# An antibody Fv against 6-carboxytetrahydropterin synthase

Our target is 6-carboxytetrahydropterin synthase from Brevundimonas. The site is a helical surface, bordered by loops, that mixes charged and hydrophobic side chains.

Target sequence: MGEKQGHTSALDWTETTFDAAHKGEFAEQVHGHTWHVRIFWAAEPVRDARFMHARLRQYLEATFEHRLLDDVIADPTNYGVAKALLQLMGDDITVIEVWRGGICPCGVRVER

Starting Fv: VH: QVQLQESGAEVMKPGASVKISCKATGYSSKRLGIEWMKQRPGGGLEYIGEIFFDDGITYYNEKFKGKATFTADTSSNTAYMQLSSLTSEDSAVYYCARLHVLDEYWGQGTTLTVSS VL: DIELTQSPATLSVTPGDSVSLSCRASQSISSNLHWYQQKSHEPPRLLIKYTSELASGIPSRFSGSGSGTDFTLSINSVETEDFGMYFCGQRSTFLMTFGGGTKLEIK

Backbone model:
Amino acid sequence: MGEKQGHTSALDWTETTFDAAHKGEFAEQVHGHTWHVRIFWAAEPVRDARFMHARLRQYLEATFEHRLLDDVIADPTNYGVAKALLQLMGDDITVIEVWRGGICPCGVRVER
Amino acid sequence: QVQLQESGAEVMKPGASVKISCKATGYSSKRLGIEWMKQRPGGGLEYIGEIFFDDGITYYNEKFKGKATFTADTSSNTAYMQLSSLTSEDSAVYYCARLHVLDEYWGQGTTLTVSS
Amino acid sequence: DIELTQSPATLSVTPGDSVSLSCRASQSISSNLHWYQQKSHEPPRLLIKYTSELASGIPSRFSGSGSGTDFTLSINSVETEDFGMYFCGQRSTFLMTFGGGTKLEIK
């Protein structure tokens, strides 16, 4: 990568949601959530954000959607989901944010 | 389980166009993307690009822009790749596949021979 | 484009031998390297994903190692069904690329 010269980094992004259940590290029981995911990639070279969104959707539908996350990843938390997606989507994806909404919307940002 | 069935072998003359099909069955995911690869005899694989069903979103390897064109028919779950202005360089086996999911699926391959 | 260089081009062995196949990337791809087996007139079959994870149904005589730019596929005690082509492929970038292959053939 030849562009590290102290310039402001710019990231493009897209986001979506998926529905999945988990026990969670602080919960006594399995419960379901709508999970929010945002993925980021370098703004240059320009890439079609619709293509990036389509690939994100395909991965989520194949792995997490309508699943018990405890059965599909070792760490079924915001962090574990973000780490798993970062691996699945490859090195061109540089940042992933995962959060759950509600009264206290809380999430994680994982950077490469 | 997803299965990918490609159309049969083609023998074409230089300058012609050909359309290769890839029918997906056993698909349950809402978002289906079909990827295309080229393999010349004795050579490795080259990634051509991808098309998503429903909205027709595409990605093309720059090397194949102008050579390959993807379309899809959602009602038949069939993706198509058209190769235009054929030359002997286009003689190869062409695969459709789903590679960007946990379980990879490959079509059986379509052999294209371009000869005078 | 990330280039993958496989060596050797051909490896001639007797069943029961143990072998290693090399794949070298032109830049770091982290652990985003996958190994495929291809027999004559068949599509590729995924053997190893993410450097070292066996794909479903793949015998434990196959293993993978490496990171960054240098990767190895090992076959412990080659069986007659293992002869064919082996390709590495990377999915670190959106443009997937493959190595030129190593032919594993019977001596």

The structures, and whether each change raises or lowers binding, come from computation, with no measurement to confirm them. Antibody residues carry H: or L: for the heavy or light chain, unprefixed residues are the target's, and numbering is sequential along each chain. Each candidate is built on and compared with the template, the best design so far. Its substitutions carry forward only if it becomes the template.

## The central helix and its surroundings

The first candidate combines H:G33Y and H:F52W. The backbone of H:Gly33 hydrogen-bonds to Gln58, while H:Phe52 lies against Phe51, Ala54, Arg55 and Gln58. Is the effect on affinity positive, negative, or null?

Prediction: Strongly negative. No reliable bound arrangement emerges. Both side chains grow, so crowding against the helix is plausible.

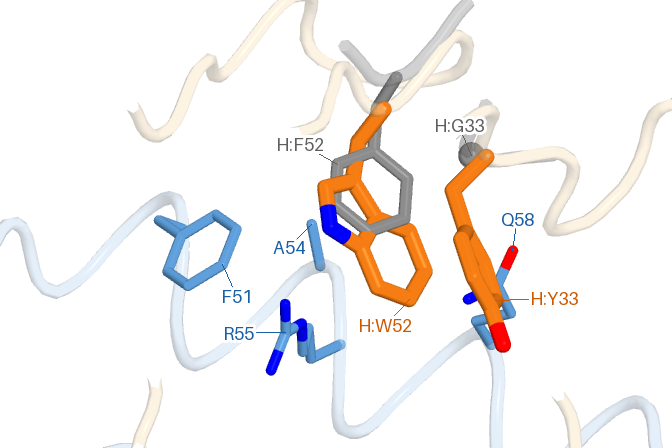
H:F52W and H:G33Y overlaid on the template's pose by Phe51, Ala54, Arg55 and Gln58, with old side chains gray, new ones orange and target residues blue. Each close-up shows one of several predicted models, with close polar atoms joined by dashes; the text goes by what most predictions agree on, which may be fewer bonds.

Next come H:I57V and H:E104Y. H:Ile57 rests on Arg50 and Phe51, and H:Glu104 has no lasting target contact. Frankly, is this bad news for binding?

Prediction: Yes, binding suffers. Valine keeps those neighbours and tyrosine finds none, but backbone hydrogen bonds to Gln58 and Glu61 disappear. L:Arg91 also sits near Arg55, suggesting repulsion.

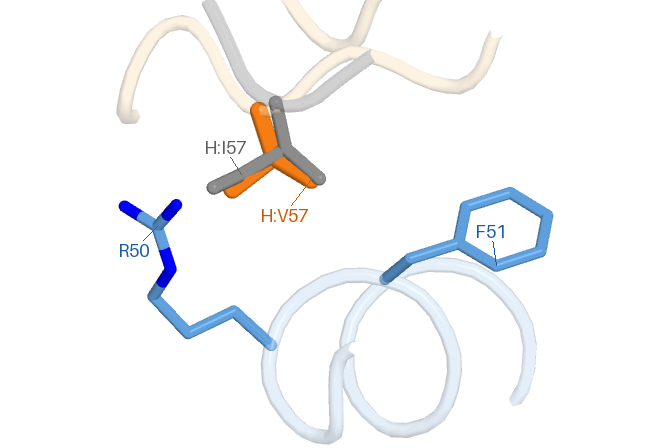
H:I57V beside Arg50 and Phe51.

Now H:I57V comes with H:R31S. H:Arg31 lies along Ala54, Arg57 and Gln58, its backbone hydrogen-bonded to Glu61. Your verdict: a help, a hindrance, or neither?

Prediction: A hindrance. Valine again keeps its contacts. Serine adds a hydrogen bond to Glu61, as does H:Ser29, but loses Ala54, and L:Arg91 again approaches Arg55. The added bonds apparently fail to offset the costs.

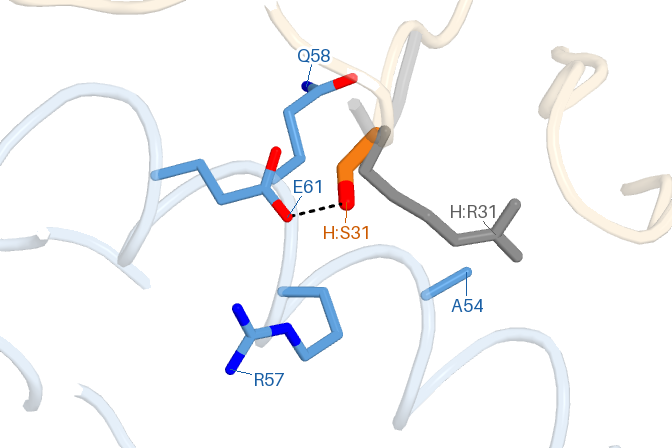
H:R31S with Ala54, Arg57, Gln58 and Glu61.

H:G33T replaces the glycine bonded to Gln58, and L:Y50F alters a ring resting on Gln87. Does affinity rise, fall, or hold?

Prediction: It falls. Threonine only grazes Gln58, phenylalanine shifts to Leu88, and L:Ser92 loses its backbone bond to Asp92. Position H:33 may have little room for a side chain, though neither replacement there is tested alone.

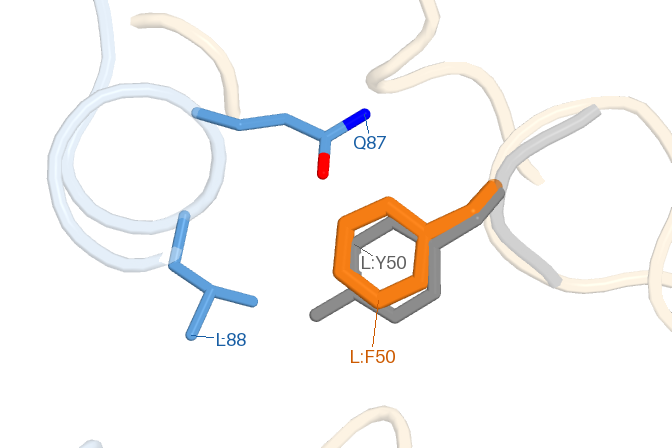
L:Y50F near Gln87 and Leu88, with the template overlaid on the new pose.

Consider H:Y59R with H:L102M. H:Tyr59 leans on Phe51, and H:Leu102 on Thr63. Honestly, does this spell trouble?

Prediction: Yes, binding suffers badly. The complex cannot be placed with confidence. Arginine may be a poor substitute for an aromatic ring on this arginine-rich surface, but methionine could also contribute.

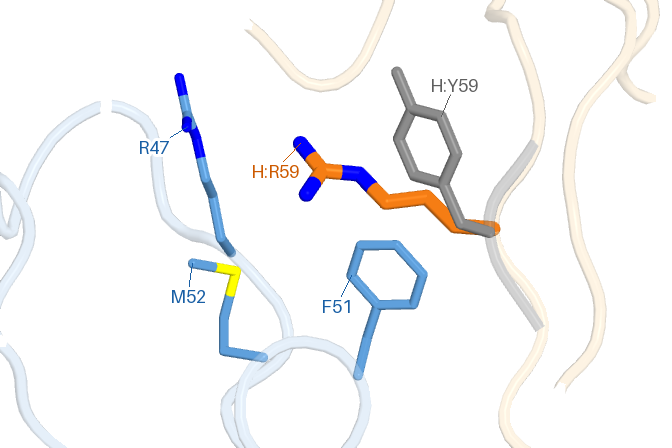
H:Y59R overlaid on the template's pose near Arg47, Phe51 and Met52.

Take H:E35A and H:V101N. H:Glu35 brushes Arg55, while H:Val101 sits against Gln58 and Ala62. Would you call this a help, a hindrance, or neither?

Prediction: A major hindrance. There is no dependable pose to inspect. Removing a negative charge near Arg55 and making a packed side chain polar could each be costly.

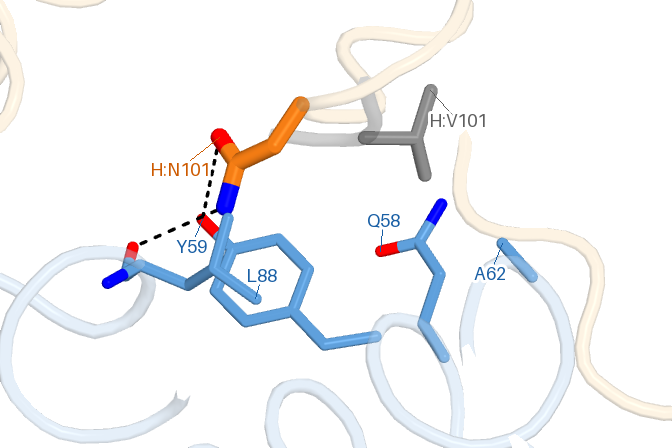
H:V101N among Gln58, Tyr59, Ala62 and Leu88.

H:K30Y changes a residue whose backbone bonds to Glu61, and H:E50Q changes the salt-bridge partner of Arg55. Is the effect positive, negative, or null?

Prediction: Strongly negative. No trustworthy complex forms in the model. Glutamine has roughly glutamate's shape without its charge, so the salt bridge is a reasonable suspect, although tyrosine's share is unknown.

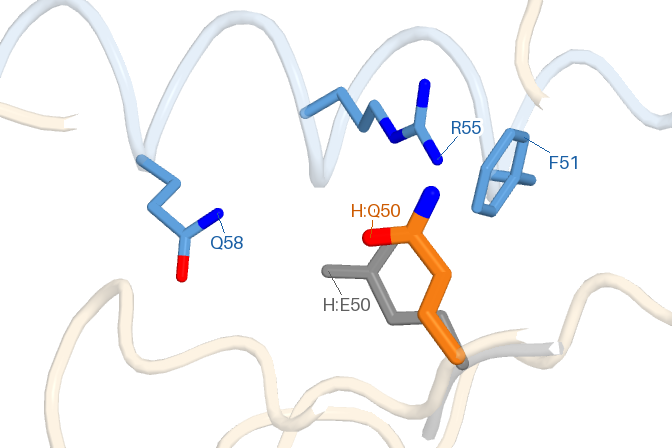
H:E50Q overlaid on the template's pose by Phe51, Arg55 and Gln58.

## CDR-H3 and the neighbouring loops

Now try H:L99Y with H:H100Y. H:Leu99 has no stable target contact, while H:His100 touches Tyr59 and hydrogen-bonds to Arg55. Plainly put, is this bad news?

Prediction: No, good news: binding rises, and this candidate becomes the template. H:Tyr99 settles against Tyr59, Ala62 and Leu88, while H:Tyr100 hydrogen-bonds to Arg67. CDR-H1 adjusts too, with H:Ser29 bonding to Glu61 and H:Leu32 gaining packing as H:Arg31 loses some. Tyrosine's broad ring and polar tip seem to suit this mixed surface, but the credit belongs to the pair.

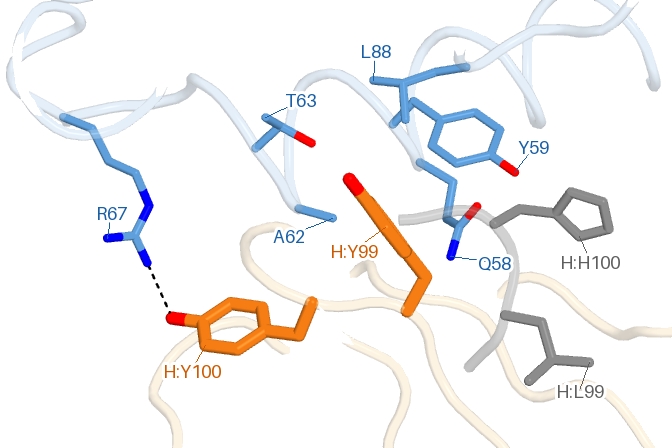
H:L99Y and H:H100Y near Tyr59, Ala62, Arg67 and Leu88, with the previous template overlaid on the new pose.

H:Y100F alters the new partner of Arg67. With it comes L:S92H, at a serine that hydrogen-bonds to Asp91. What is your verdict: help, hindrance, or neither?

Prediction: A major hindrance. Histidine preserves the bonds to Asp91 and reaches Gly90, but phenylalanine loses Arg67 and merely skims Ala62. H:Leu32 loses packing as well. The missing hydroxyl is the likelier cause.

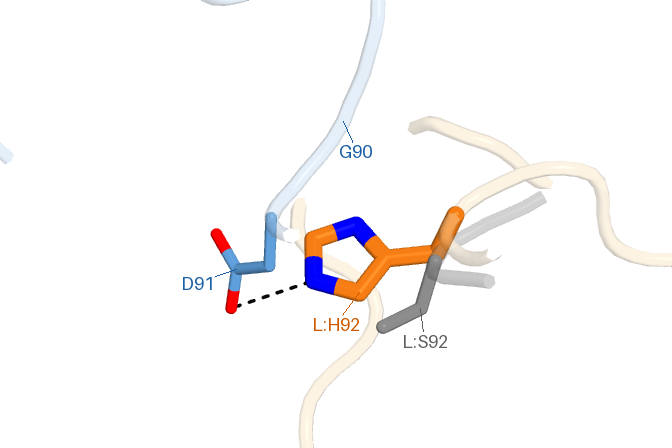
L:S92H beside Gly90 and Asp91.

H:S29L replaces the serine bonded to Glu61, and H:E50D shortens the acid paired with Arg55. Does affinity go up, down, or nowhere?

Prediction: Far down. Aspartate keeps the salt bridge, but leucine finds no steady partner and H:Tyr99 leaves Leu88. The lost hydrogen bond may matter, or the shorter acid may pull the interface out of register.

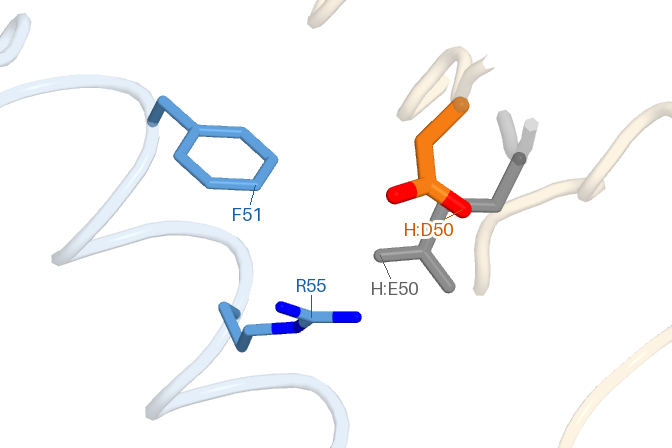
H:E50D with Phe51 and Arg55.

Next are L:Y50N and L:R91L. L:Tyr50 rests on Gln87 and bonds to its backbone, while L:Arg91 just reaches Gly90. Seriously, is this bad for binding?

Prediction: Yes, very. Asparagine still touches Gln87 without the hydrogen bond, and L:Glu53 loses its own bond there. Leucine makes only glancing contacts. A looser hold on Gln87 may outweigh new bonds to Asp91 and Asp92.

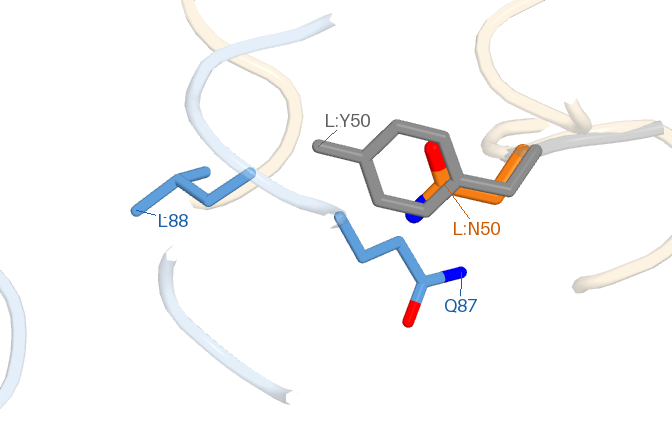
L:Y50N beside Gln87 and Leu88.

H:I57V returns, with H:L102F. In this template H:Ile57 touches Phe51 and Ala54, and H:Leu102 touches Val72. Could you give a verdict: help, hindrance, or neither?

Prediction: A help, and both substitutions enter the template. H:Phe102 spreads across Thr63, Val72, Ile73 and Leu88, valine adds Arg50, and H:Tyr99 gains a hydrogen bond to Thr63. The larger ring probably fills a mostly hydrophobic patch, though its effect is not separated from valine's.

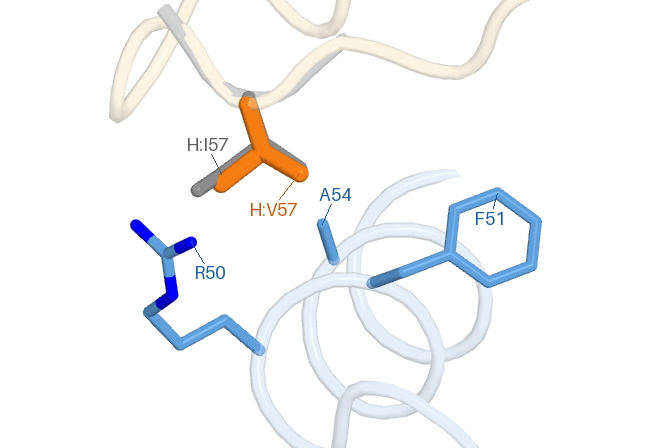
H:I57V with Arg50, Phe51 and Ala54.

Now consider H:Y100V and L:Y50Q. H:Tyr100 lies against Ala62 and bonds to Arg67, while L:Tyr50 bonds to the backbone of Gln87. Is the effect positive, negative, or null?

Prediction: Strongly negative. Valine scarcely reaches Ala62, glutamine moves to Leu88, and H:Gly33 loses its bond to Gln58. Neither replacement seems able to reproduce tyrosine's reach and hydrogen bonding.

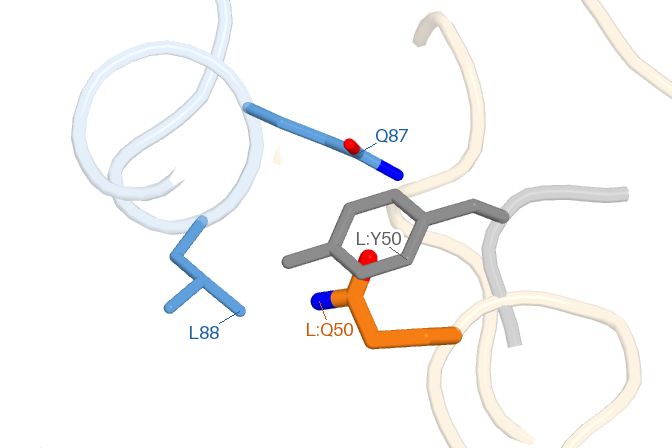
L:Y50Q near Gln87 and Leu88.

## The two flanks, around Met52 and Arg67

H:F102I changes the ring covering Thr63, Val72, Ile73 and Leu88. L:F94Y changes one nestled among Arg47, Phe51, Met52, Arg55, Asp92 and Ile93. Candidly, is this bad news?

Prediction: Yes, binding drops sharply. Isoleucine leaves the patch and only brushes Ala62. Tyrosine makes a backbone bond to Asp92 but no longer packs against it, Arg55 or Ile93. Lost packing on either flank could be responsible.

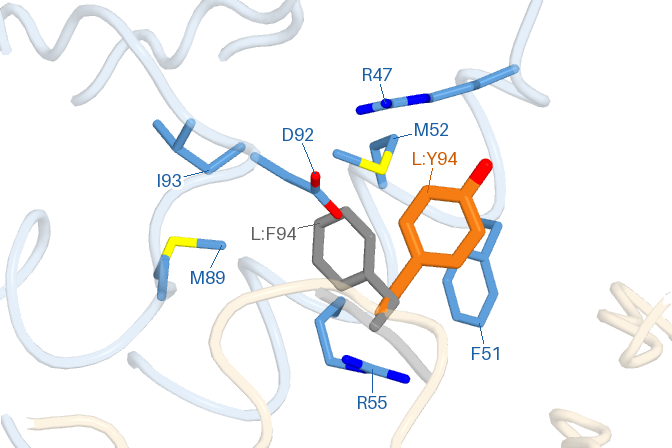
L:F94Y among Arg47, Phe51, Met52, Arg55, Asp92 and Ile93.

L:F94N replaces that same nestled ring, alongside L:I29V at a residue in faint contact with Asp91. Your judgment: help, hindrance, or neither?

Prediction: A major hindrance. Valine's contact stays faint, while asparagine manages only packing on Phe51 and a backbone bond to Asp92. A small polar amide probably leaves the space by Met52 and Ile93 unfilled.

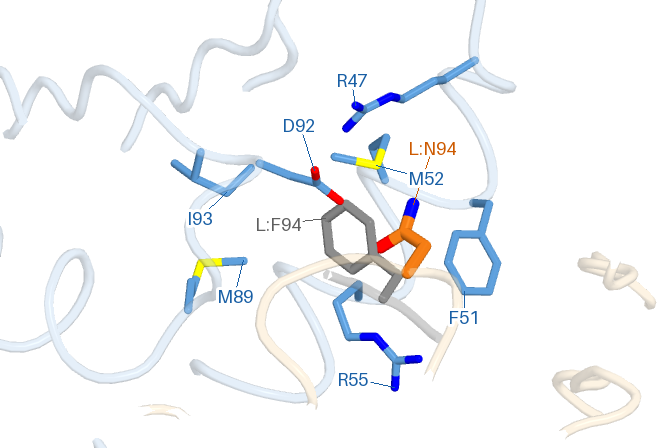
L:F94N with Arg47, Phe51, Met52, Asp92 and Ile93.

H:Y100A trims the side chain that meets Ala62 and Arg67. L:N32D adds charge at a residue that skims Gln87, Gly90 and Asp91. Does affinity rise, fall, or stay put?

Prediction: It falls steeply. Alanine loses Arg67, and H:Gly33 again lets go of Gln58. The new aspartate remains near Asp91, so repulsion may compound the loss.

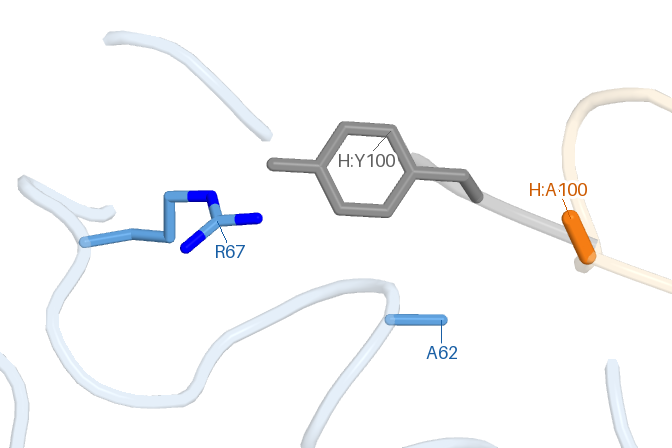
H:Y100A beside Ala62 and Arg67.

H:E50S and H:Y100F change the partners of Arg55 and Arg67, respectively. In all honesty, is this bad news for binding?

Prediction: Yes, binding suffers greatly. Serine only grazes Phe51, and phenylalanine shifts onto Gln58. Both the salt bridge and the hydrogen bond to Arg67 are gone, which probably explains the drop.

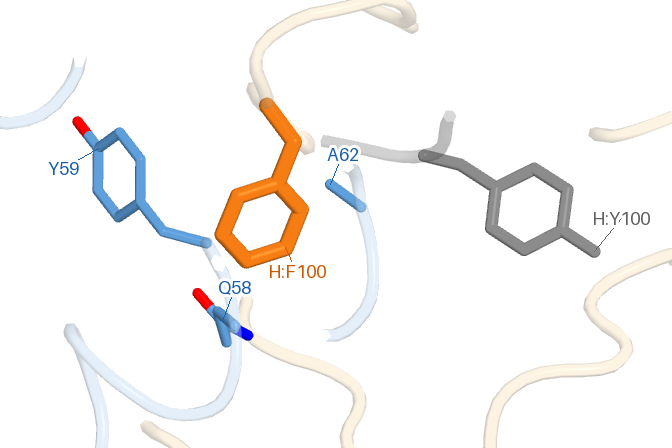
H:Y100F near Gln58, Tyr59 and Ala62, with the template overlaid on the new pose.

## The whole interface

The best design carries H:I57V, H:L99Y, H:H100Y and H:L102F, and is predicted to bind far better than the starting Fv.

Final Fv: VH: QVQLQESGAEVMKPGASVKISCKATGYSSKRLGIEWMKQRPGGGLEYIGEIFFDDGVTYYNEKFKGKATFTADTSSNTAYMQLSSLTSEDSAVYYCARYYVFDEYWGQGTTLTVSS VL: DIELTQSPATLSVTPGDSVSLSCRASQSISSNLHWYQQKSHEPPRLLIKYTSELASGIPSRFSGSGSGTDFTLSINSVETEDFGMYFCGQRSTFLMTFGGGTKLEIK

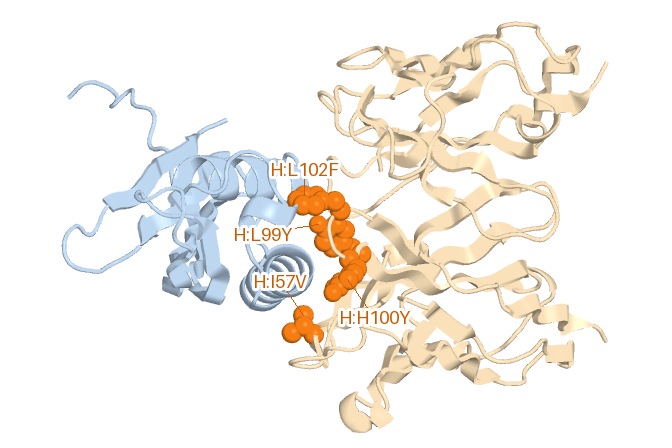
The final complex, with the target pale blue, the binder pale orange and side chains that differ from the start as orange spheres.

So what does this target want? Since substitutions come in pairs, each lesson about a single position is an inference. The predictions favor an aromatic CDR-H3: tyrosine at H:99 against Tyr59, Ala62 and Leu88, tyrosine at H:100 to hydrogen-bond with Arg67, and phenylalanine at H:102 over Val72 and Ile73.

They also favor keeping glycine at H:33 beside Gln58, glutamate at H:50 opposite Arg55, and the rings of H:Phe52 and H:Tyr59 on Phe51. In the light chain, they favor L:Tyr50 at Gln87 and L:Phe94 by Met52 and Ile93. Valine fits at H:57, but has no demonstrated benefit of its own.

The predictions disfavor extra bulk at H:33 and H:52, a shorter or neutral side chain at H:50, loss of the hydroxyl at H:100, and smaller or more polar replacements for the interface phenylalanines. Like charges near Arg55 or Asp91 also appear best avoided.